Interviewer: The target is a MerR family transcriptional regulator from Enterobacterales, possibly a single domain: MAYYSIGDVAERCGINPVTLRAWQRRYGLLKPQRSEGGHRLFDEEDIQRIEEIKRWISNGVPVGKVKALLETTSQDTQDDWNRLQEEDDVNSSYG

The starting nanobody, numbered sequentially like the target, is: EVQLVESGGGLVQAGGSLRLSCVASGIISYRNPMAWYRQPPGNERDWVATIVRSKTFYADSVKGRFTVSRDNAKNTLYLQMNSLEPEDTATYYCWDHYREIWGQGTLVTVSS

Predicted starting complex, target first:
């Protein structure tokens, strides 16, 4: 499994490390792994999450609102699954 | 390909109400965040409200006055706008987060 440093992620995602640290510490948007030395280690799922956060913010959603949106959109819920059987919109060859 | 079509805009007096609709030409998953944005004349697009699953989220400027909802059986997103103010004048756009598509917009004008 590949892990990336905060500097690598910052360069790859186009976000400065100060912002990434704030997303994690202040807003609780990220939960990267930690090395034995305590350094943040990001995997591909973390990078996908960072890109999702960028999309919310670039669309004008205040950063303080993003955590609840991410939790709600990625939530794997048994109650929702049992009550609502909705077709995902990406069942076509384009999506 | 899915398209979004907004309707329900128009001219309304301050203090009045309007209900906007956004009809999708395809199925919208209830897990897919759907949102309303607005663009006031001469200004940037502002986030208004998002609905995902059974939860709703609002910009502070509209909280308590606007309600976003959806009817998944009709593939339709709604925005109920109450206590309208002249500052709510804008073109309102529907956004499908998953597909990354916008509707064409519907104009709301609130007169004093």
């Amino acid at each position: 499994m590949a892990y990336y440093s905060i500097g690598d992620v910052a360069e790859r995602c186009g976000i400065n490390p100060v912002t990434l640290r704030a997303w994690q510490r202040r807003y609780g948007l990220l939960k990267p792994q930690r090395s034995e030395g305590g350094h943040r280690l990001f995997d591909e799922e973390d990078i996908q999450r960072i890109e999702e956060i960028k999309r919310w913010i670039s669309n004008g959603v205040p950063v303080g609102k993003v955590k609840a949106l991410l939790e709600t959109t990625s939530q794997d819920t048994q109650d929702d699954w049992n009550r609502l059987q909705e077709e995902d919109d990406v069942n076509s060859s384009y999506g | 390909e899915v398209q979004l079509v907004e309707s329900g805009g128009g001219l309304v007096q301050a203090g009045g109400s309007l209900r906007l609709s956004c009809v999708a030409s395809g199925i919208i998953s209830y897990r897919n965040p759907m949102a309303w944005y607005r663009q006031p004349p001469g200004n940037e697009r502002d986030w208004v409200a998002t609905i995902v699953r059974s939860k709703t989220f609002y910009a502070d400027s509209v909280k308590g006055r606007f309600t976003v909802s959806r009817d998944n059986a009709k593939n339709t997103l709604y925005l109920q706008m109450n206590s309208l103010e002249p500052e709510d004048t804008a073109t309102y756009y529907c956004w499908d987060h998953y597909r990354e598509i916008w509707g064409q917009g519907t104009l709301v004008t609130v007169s004093s």

How does it sit?

Designer: Every structure and outcome here is computed, not measured. The binder lies against a mostly helical surface. Its Pro33, Thr50, Val52 and Phe57 cover the target's Trp56, Ala68, Leu69, Thr72 and Thr73, while framework Tyr37 and Trp47 meet the target's Asn59, Val61 and Pro62. In CDR3, Trp95 touches target Asn59 and His97 hydrogen-bonds to target Glu52. Binder Arg53, Asp60 and Glu100 form salt bridges with target Asp80, Lys65 and Arg55, respectively.

Interviewer: Would p.Ile28Leu/p.Tyr98Val/p.Glu100Phe be expected to raise or lower binding?

Designer: Lower it, most likely. The mutant has no reliable pose. Only binder Glu100 had a steady contact, and phenylalanine cannot reproduce its salt bridge to target Arg55, but any of the replacements could be responsible.

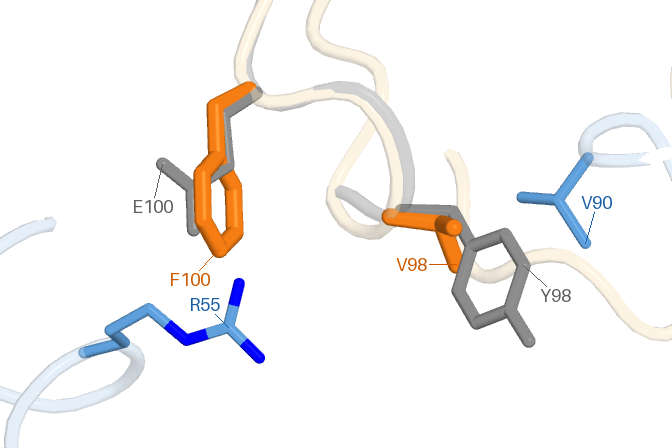
Replacements p.Glu100Phe and p.Tyr98Val on the earlier pose near target Arg55 and Val90, with old side chains gray, new ones orange and target residues blue. The close-ups each come from a single predicted structure, whose polar contacts are dashed; the discussion ignores those that don't recur across predictions.

Interviewer: Give me a call on p.Ile28Val/p.Pro33Arg/p.Tyr98Leu: keep, cut, or indifferent?

Designer: Cut; predicted binding worsens sharply, and the placement becomes uncertain. Of these binder residues, only Pro33 lay against the target, at Trp56 and Thr73. Long, charged arginine may fit poorly there, though it isn't tested alone.

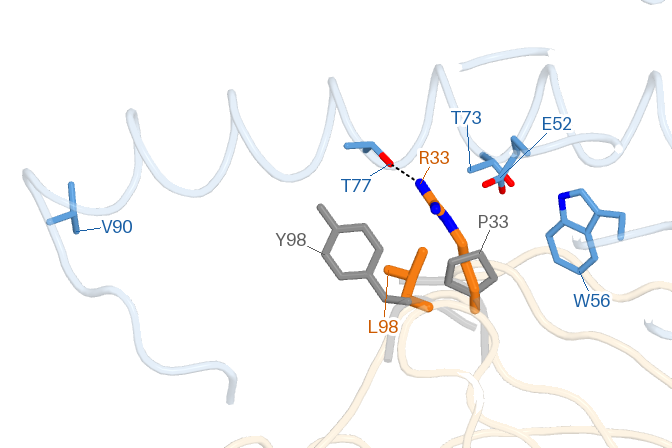
Replacements p.Pro33Arg and p.Tyr98Leu with target Glu52, Trp56 and Thr73.

Interviewer: Would p.Thr50Trp/p.Lys55Asn/p.Phe57Tyr be a step backward?

Designer: Yes, a large one in the prediction, with no convincing pose. These CDR2 residues all rested on the target, among Trp56, Ala68, Leu69 and Thr72. Tryptophan's bulk might crowd that patch, but the effects can't be separated.

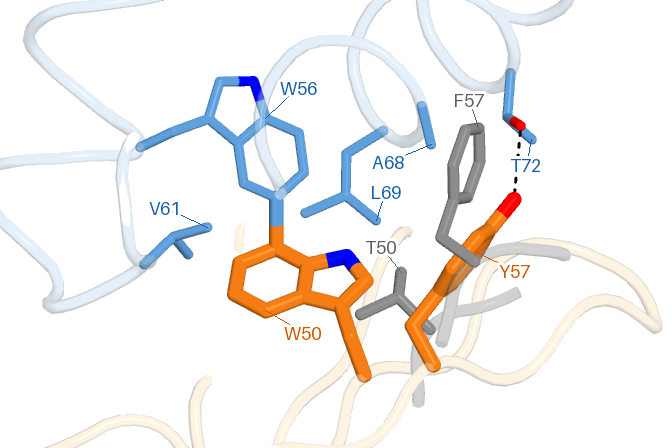
Replacements p.Phe57Tyr and p.Thr50Trp with target Trp56, Ala68, Leu69 and Thr72.

Interviewer: Does p.Thr50Leu alone make it bind better?

Designer: No, it is predicted to bind worse, and docks unreliably. Binder Thr50 sat against target Trp56 and Leu69. Leucine is greasier but also larger, which suggests that fit matters more here than hydrophobicity.

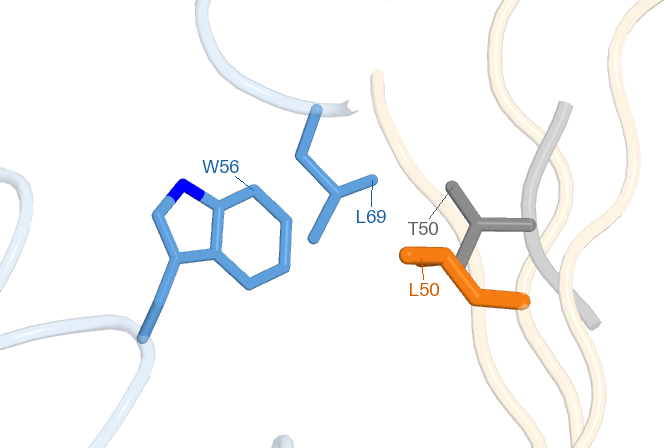
Replacement p.Thr50Leu beside target Trp56 and Leu69.

Interviewer: Should p.Pro33Thr raise or lower binding?

Designer: Lower it, most likely; no dependable pose emerges. Threonine is similar in size, so perhaps what matters is the rigid proline ring, which restrains CDR1 while lying against target Trp56 and Thr73.

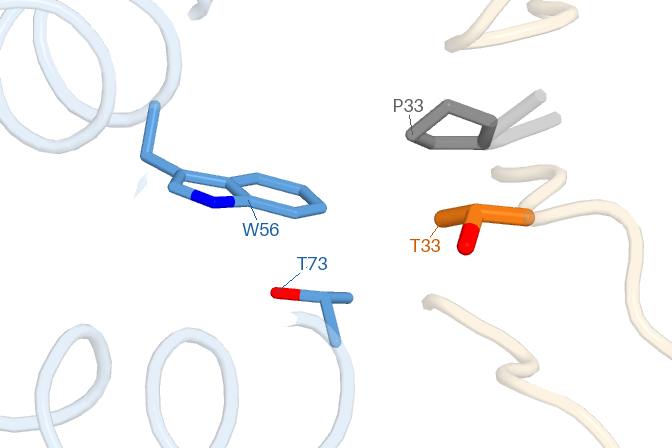
Replacement p.Pro33Thr beside target Trp56 and Thr73.

Interviewer: Your call on p.Phe57Pro/p.Asp96His/p.Tyr98Gln?

Designer: Cut; modelled binding worsens and the pose is doubtful. Binder Phe57 covered target Ala68, Leu69 and Thr72, and proline could shorten that reach or distort the backbone. The CDR3 residues had no steady contacts, but may contribute through loop shape.

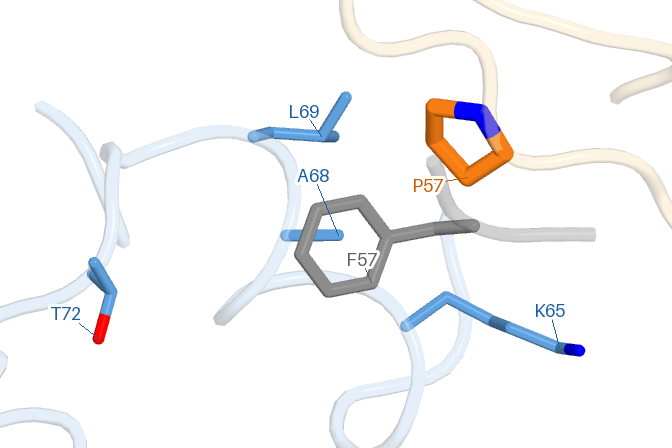
Replacement p.Phe57Pro with target Ala68, Leu69 and Thr72.

Interviewer: Is p.Ser29Asp/p.Pro33Leu/p.Phe57Tyr a step backward?

Designer: Yes, predicted binding falls steeply, with no trustworthy placement. Binder Ser29 had no steady contact, but the mutant gives up the proline against target Trp56 and adds a hydroxyl to the ring over target Ala68 and Leu69. Either might hurt.

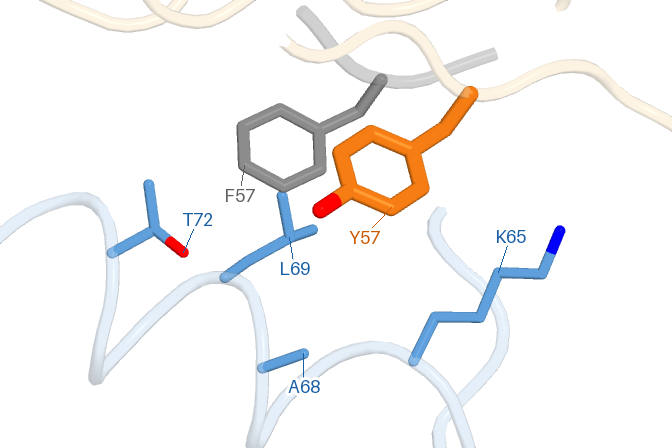
Replacement p.Phe57Tyr with target Ala68, Leu69 and Thr72.

Interviewer: Quick question: does p.Ser29Gln improve binding?

Designer: No, predicted binding stays about the same. Neither side chain at this CDR1 position holds on to the target. The starting design remains the current lead.

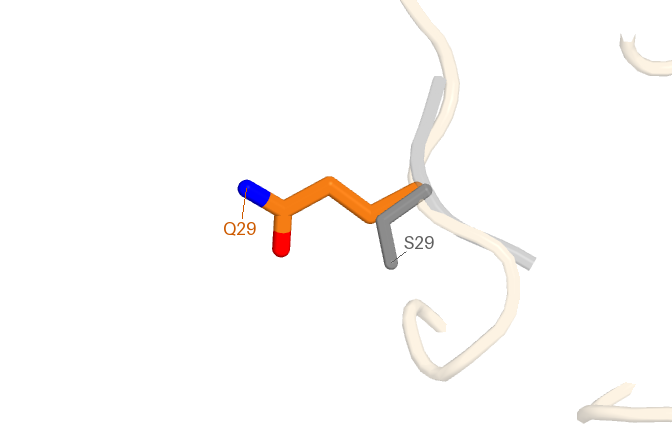
Replacement p.Ser29Gln, with the old binder laid onto the new pose and no target residue close enough to draw.

Interviewer: Would you expect p.Trp95Asn to raise or lower binding?

Designer: Raise it, most likely, so this becomes the current lead. Binder Trp95 pressed against target Asn59, which the asparagine only grazes. Binder Trp102 now reaches Asn59, and Tyr37 gains target Gly60 and Val61. The binder loses backbone hydrogen bonds to target Asn59 and Thr72, plus Val52's contact with target Thr73. Removing bulk plausibly lets the framework settle against the target's loop.

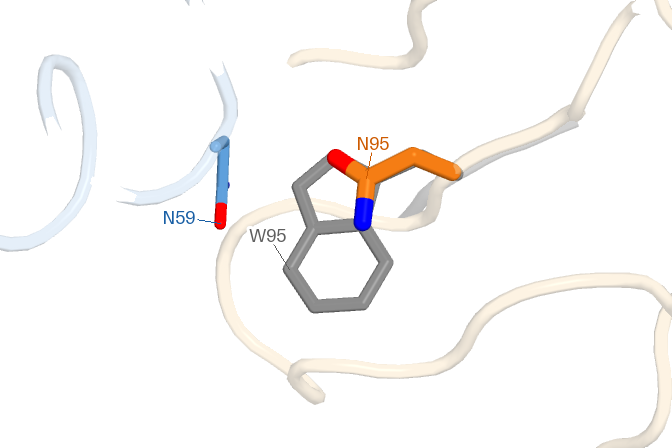
Replacement p.Trp95Asn beside target Asn59.

Interviewer: Keep, cut, or indifferent on p.Arg31Gly/p.Phe57Leu/p.Glu100Arg?

Designer: Keep; predicted binding improves, making this the current lead. Binder Leu57 retains target Ala68 and Thr72, while Leu69 passes to binder Trp47. Yet Gly31 drops the salt bridge that Arg31 had formed with target Asp80, and Arg100 trades another for a like charge against target Arg55. Repacking may outweigh those costs, but the contacts don't fully explain the gain.

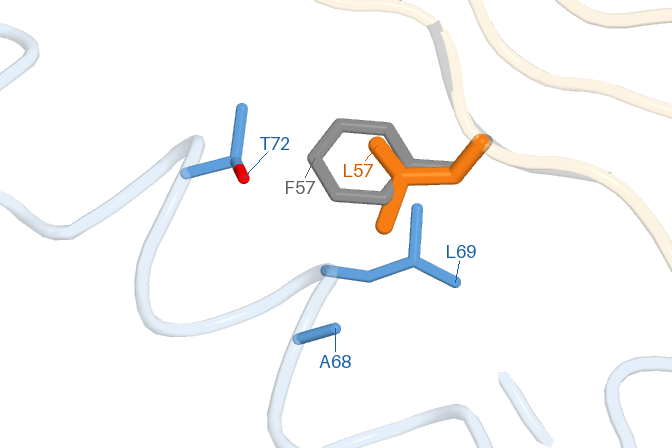
Replacement p.Phe57Leu with target Ala68, Leu69 and Thr72, the old binder laid onto the new pose.

Interviewer: Would p.Met34Leu/p.Tyr58Phe/p.Tyr98Thr set the binder back?

Designer: No, it is a predicted step forward and becomes the current lead. Binder position 34 stays out of contact, 58 still brushes target Lys65, and 98 loses its faint touch on target Arg55 and Thr73. These contacts don't account for the improvement.

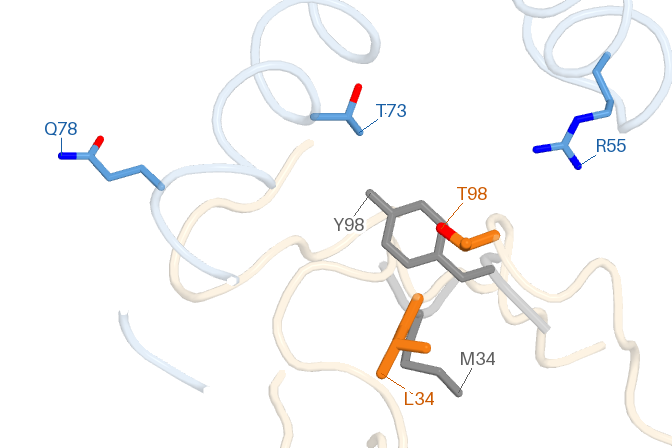
Replacements p.Tyr98Thr and p.Met34Leu with target Arg55, Thr73 and Gln78.

Interviewer: Does p.Gly31Arg/p.Leu34Met/p.Asn95Trp make it bind better?

Designer: No, far worse in the prediction, with no credible pose. All are reversions. Binder Gly31 and Asn95 only skimmed target Asp76 and Asn59, and Leu34 had no steady contact. Restored bulk may obstruct the fit, consistent with the earlier result at 95, though blame can't be assigned.

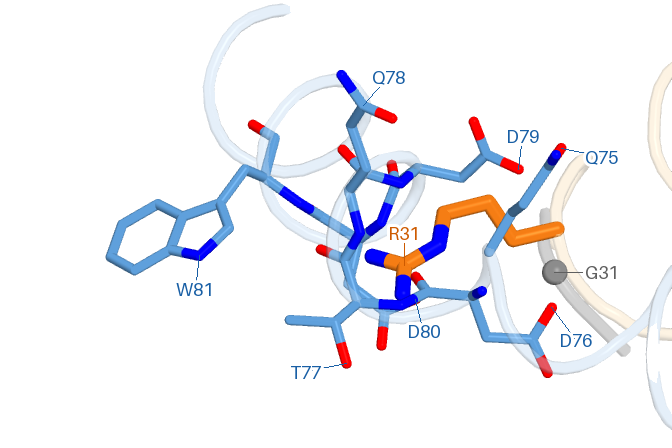
Replacement p.Gly31Arg on the earlier pose, near target Asp76, Asp79 and Asp80.

Interviewer: Relative to the current lead, should p.Lys55Arg raise or lower binding?

Designer: Neither; it likely leaves binding unchanged, so lysine stays. Binder Lys55 lies on target Thr72 and hydrogen-bonds to Gln75. Arginine touches both, trading that bond for salt bridges to target Asp76 and Asp79. Such pairs may gain little over contact with water.

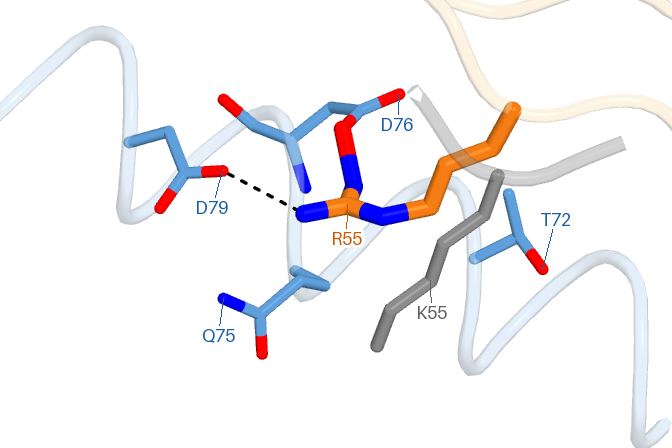
Replacement p.Lys55Arg with target Thr72, Gln75, Asp76 and Asp79.

Interviewer: What's the call on p.Tyr30Leu?

Designer: Indifferent; predicted binding is flat, and tyrosine stays. In the current lead, binder Tyr30 rests on target Arg83, whereas leucine just grazes target Glu87. The pose shifts, breaking the links from binder Arg53 to target Asp76 and binder Lys55 to target Gln75. This edge seems forgiving.

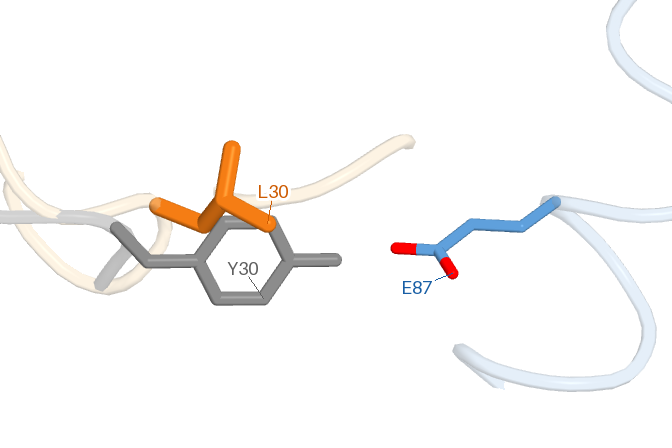
Replacement p.Tyr30Leu near target Glu87, the old binder laid onto the new pose.

Interviewer: Would p.Leu57Glu be a step backward?

Designer: Yes, predicted binding worsens. In the current lead, binder Leu57 spans target Ala68, Leu69 and Thr72. Glutamate loses Thr72 and lays a charge on the nonpolar pair, probably shedding water without a compensating partner.

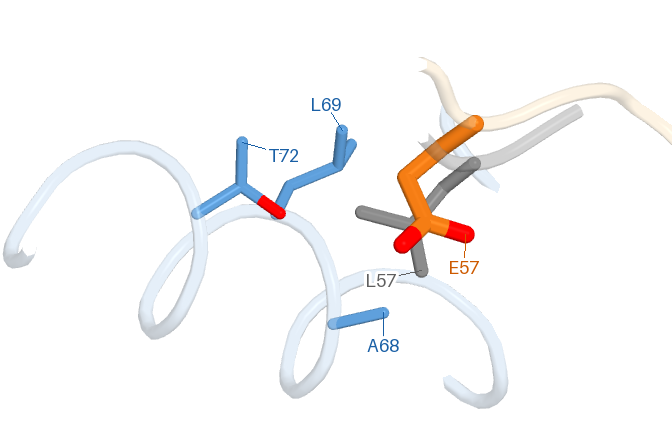
Replacement p.Leu57Glu with target Ala68, Leu69 and Thr72.

Interviewer: Does p.Tyr30Ser/p.Pro33Tyr/p.Arg100Gln improve binding?

Designer: No, it is predicted to bind much worse. Binder Tyr33 keeps target Trp56 and Thr73, adding hydrogen bonds to Thr73 and the Leu69 backbone. But Ser30 lets go of target Arg83, and Gln100 scarcely reaches target Arg55. The pose moves: binder His97 gains a hydrogen bond to target Asn59 but loses its backbone bond to Arg55, while binder Trp47 and Arg53 lose target Leu69 and Asp76. The new bonds apparently don't repay the disruption.

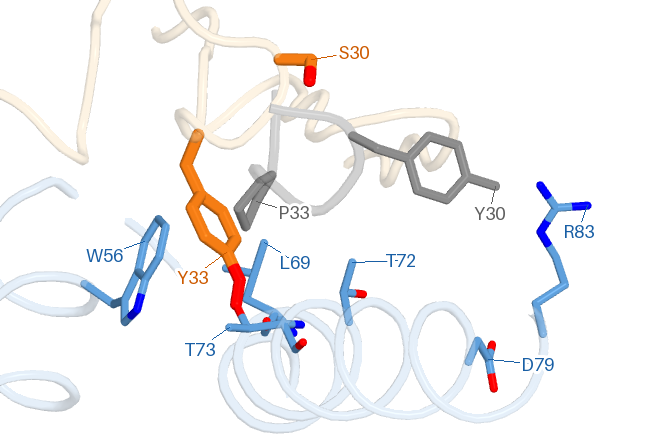
Replacements p.Pro33Tyr and p.Tyr30Ser with target Trp56, Leu69, Thr73 and Arg83.

Interviewer: Which design is best overall?

Designer: The one carrying p.Arg31Gly/p.Met34Leu/p.Phe57Leu/p.Tyr58Phe/p.Trp95Asn/p.Tyr98Thr/p.Glu100Arg. It is predicted to bind far better than the start, with a confidently modelled interface: EVQLVESGGGLVQAGGSLRLSCVASGIISYGNPLAWYRQPPGNERDWVATIVRSKTLFADSVKGRFTVSRDNAKNTLYLQMNSLEPEDTATYYCNDHTRRIWGQGTLVTVSS

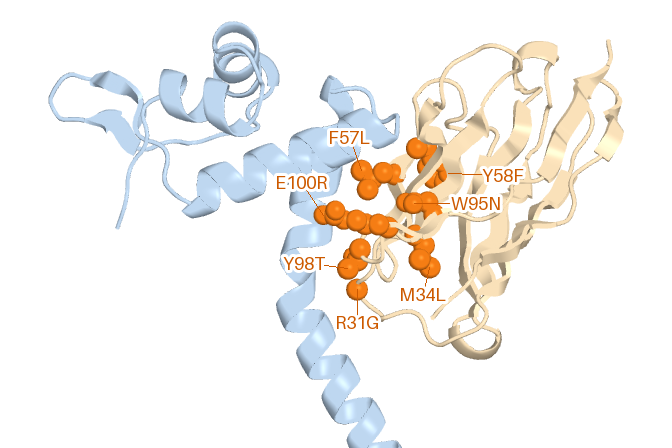
The final complex, target pale blue and binder pale orange, with side chains that differ from the start as orange spheres.

Interviewer: What does this target want from a binder?

Designer: The predictions favor compact side chains over the target's Trp56, Ala68, Leu69, Thr72 and Thr73: proline at binder position 33, threonine at 50, valine at 52 and nonpolar leucine at 57. They favor asparagine over tryptophan at 95, with framework Tyr37, Arg45, Trp47 and Trp102 gathered around the target's Asn59 to Pro62 stretch. Polar contacts complete the modelled interface: binder His97 with target Glu52 and Arg55, binder Asp60 with target Lys65, and binder Arg53 and Lys55 with target Asp76 and Gln75.

They argue against replacing the binder's Pro33, enlarging position 50, putting an acid at 57 or restoring bulk at 95. Added salt bridges and hydrogen bonds don't by themselves promise better predicted binding; the fit of the central surface seems to matter more.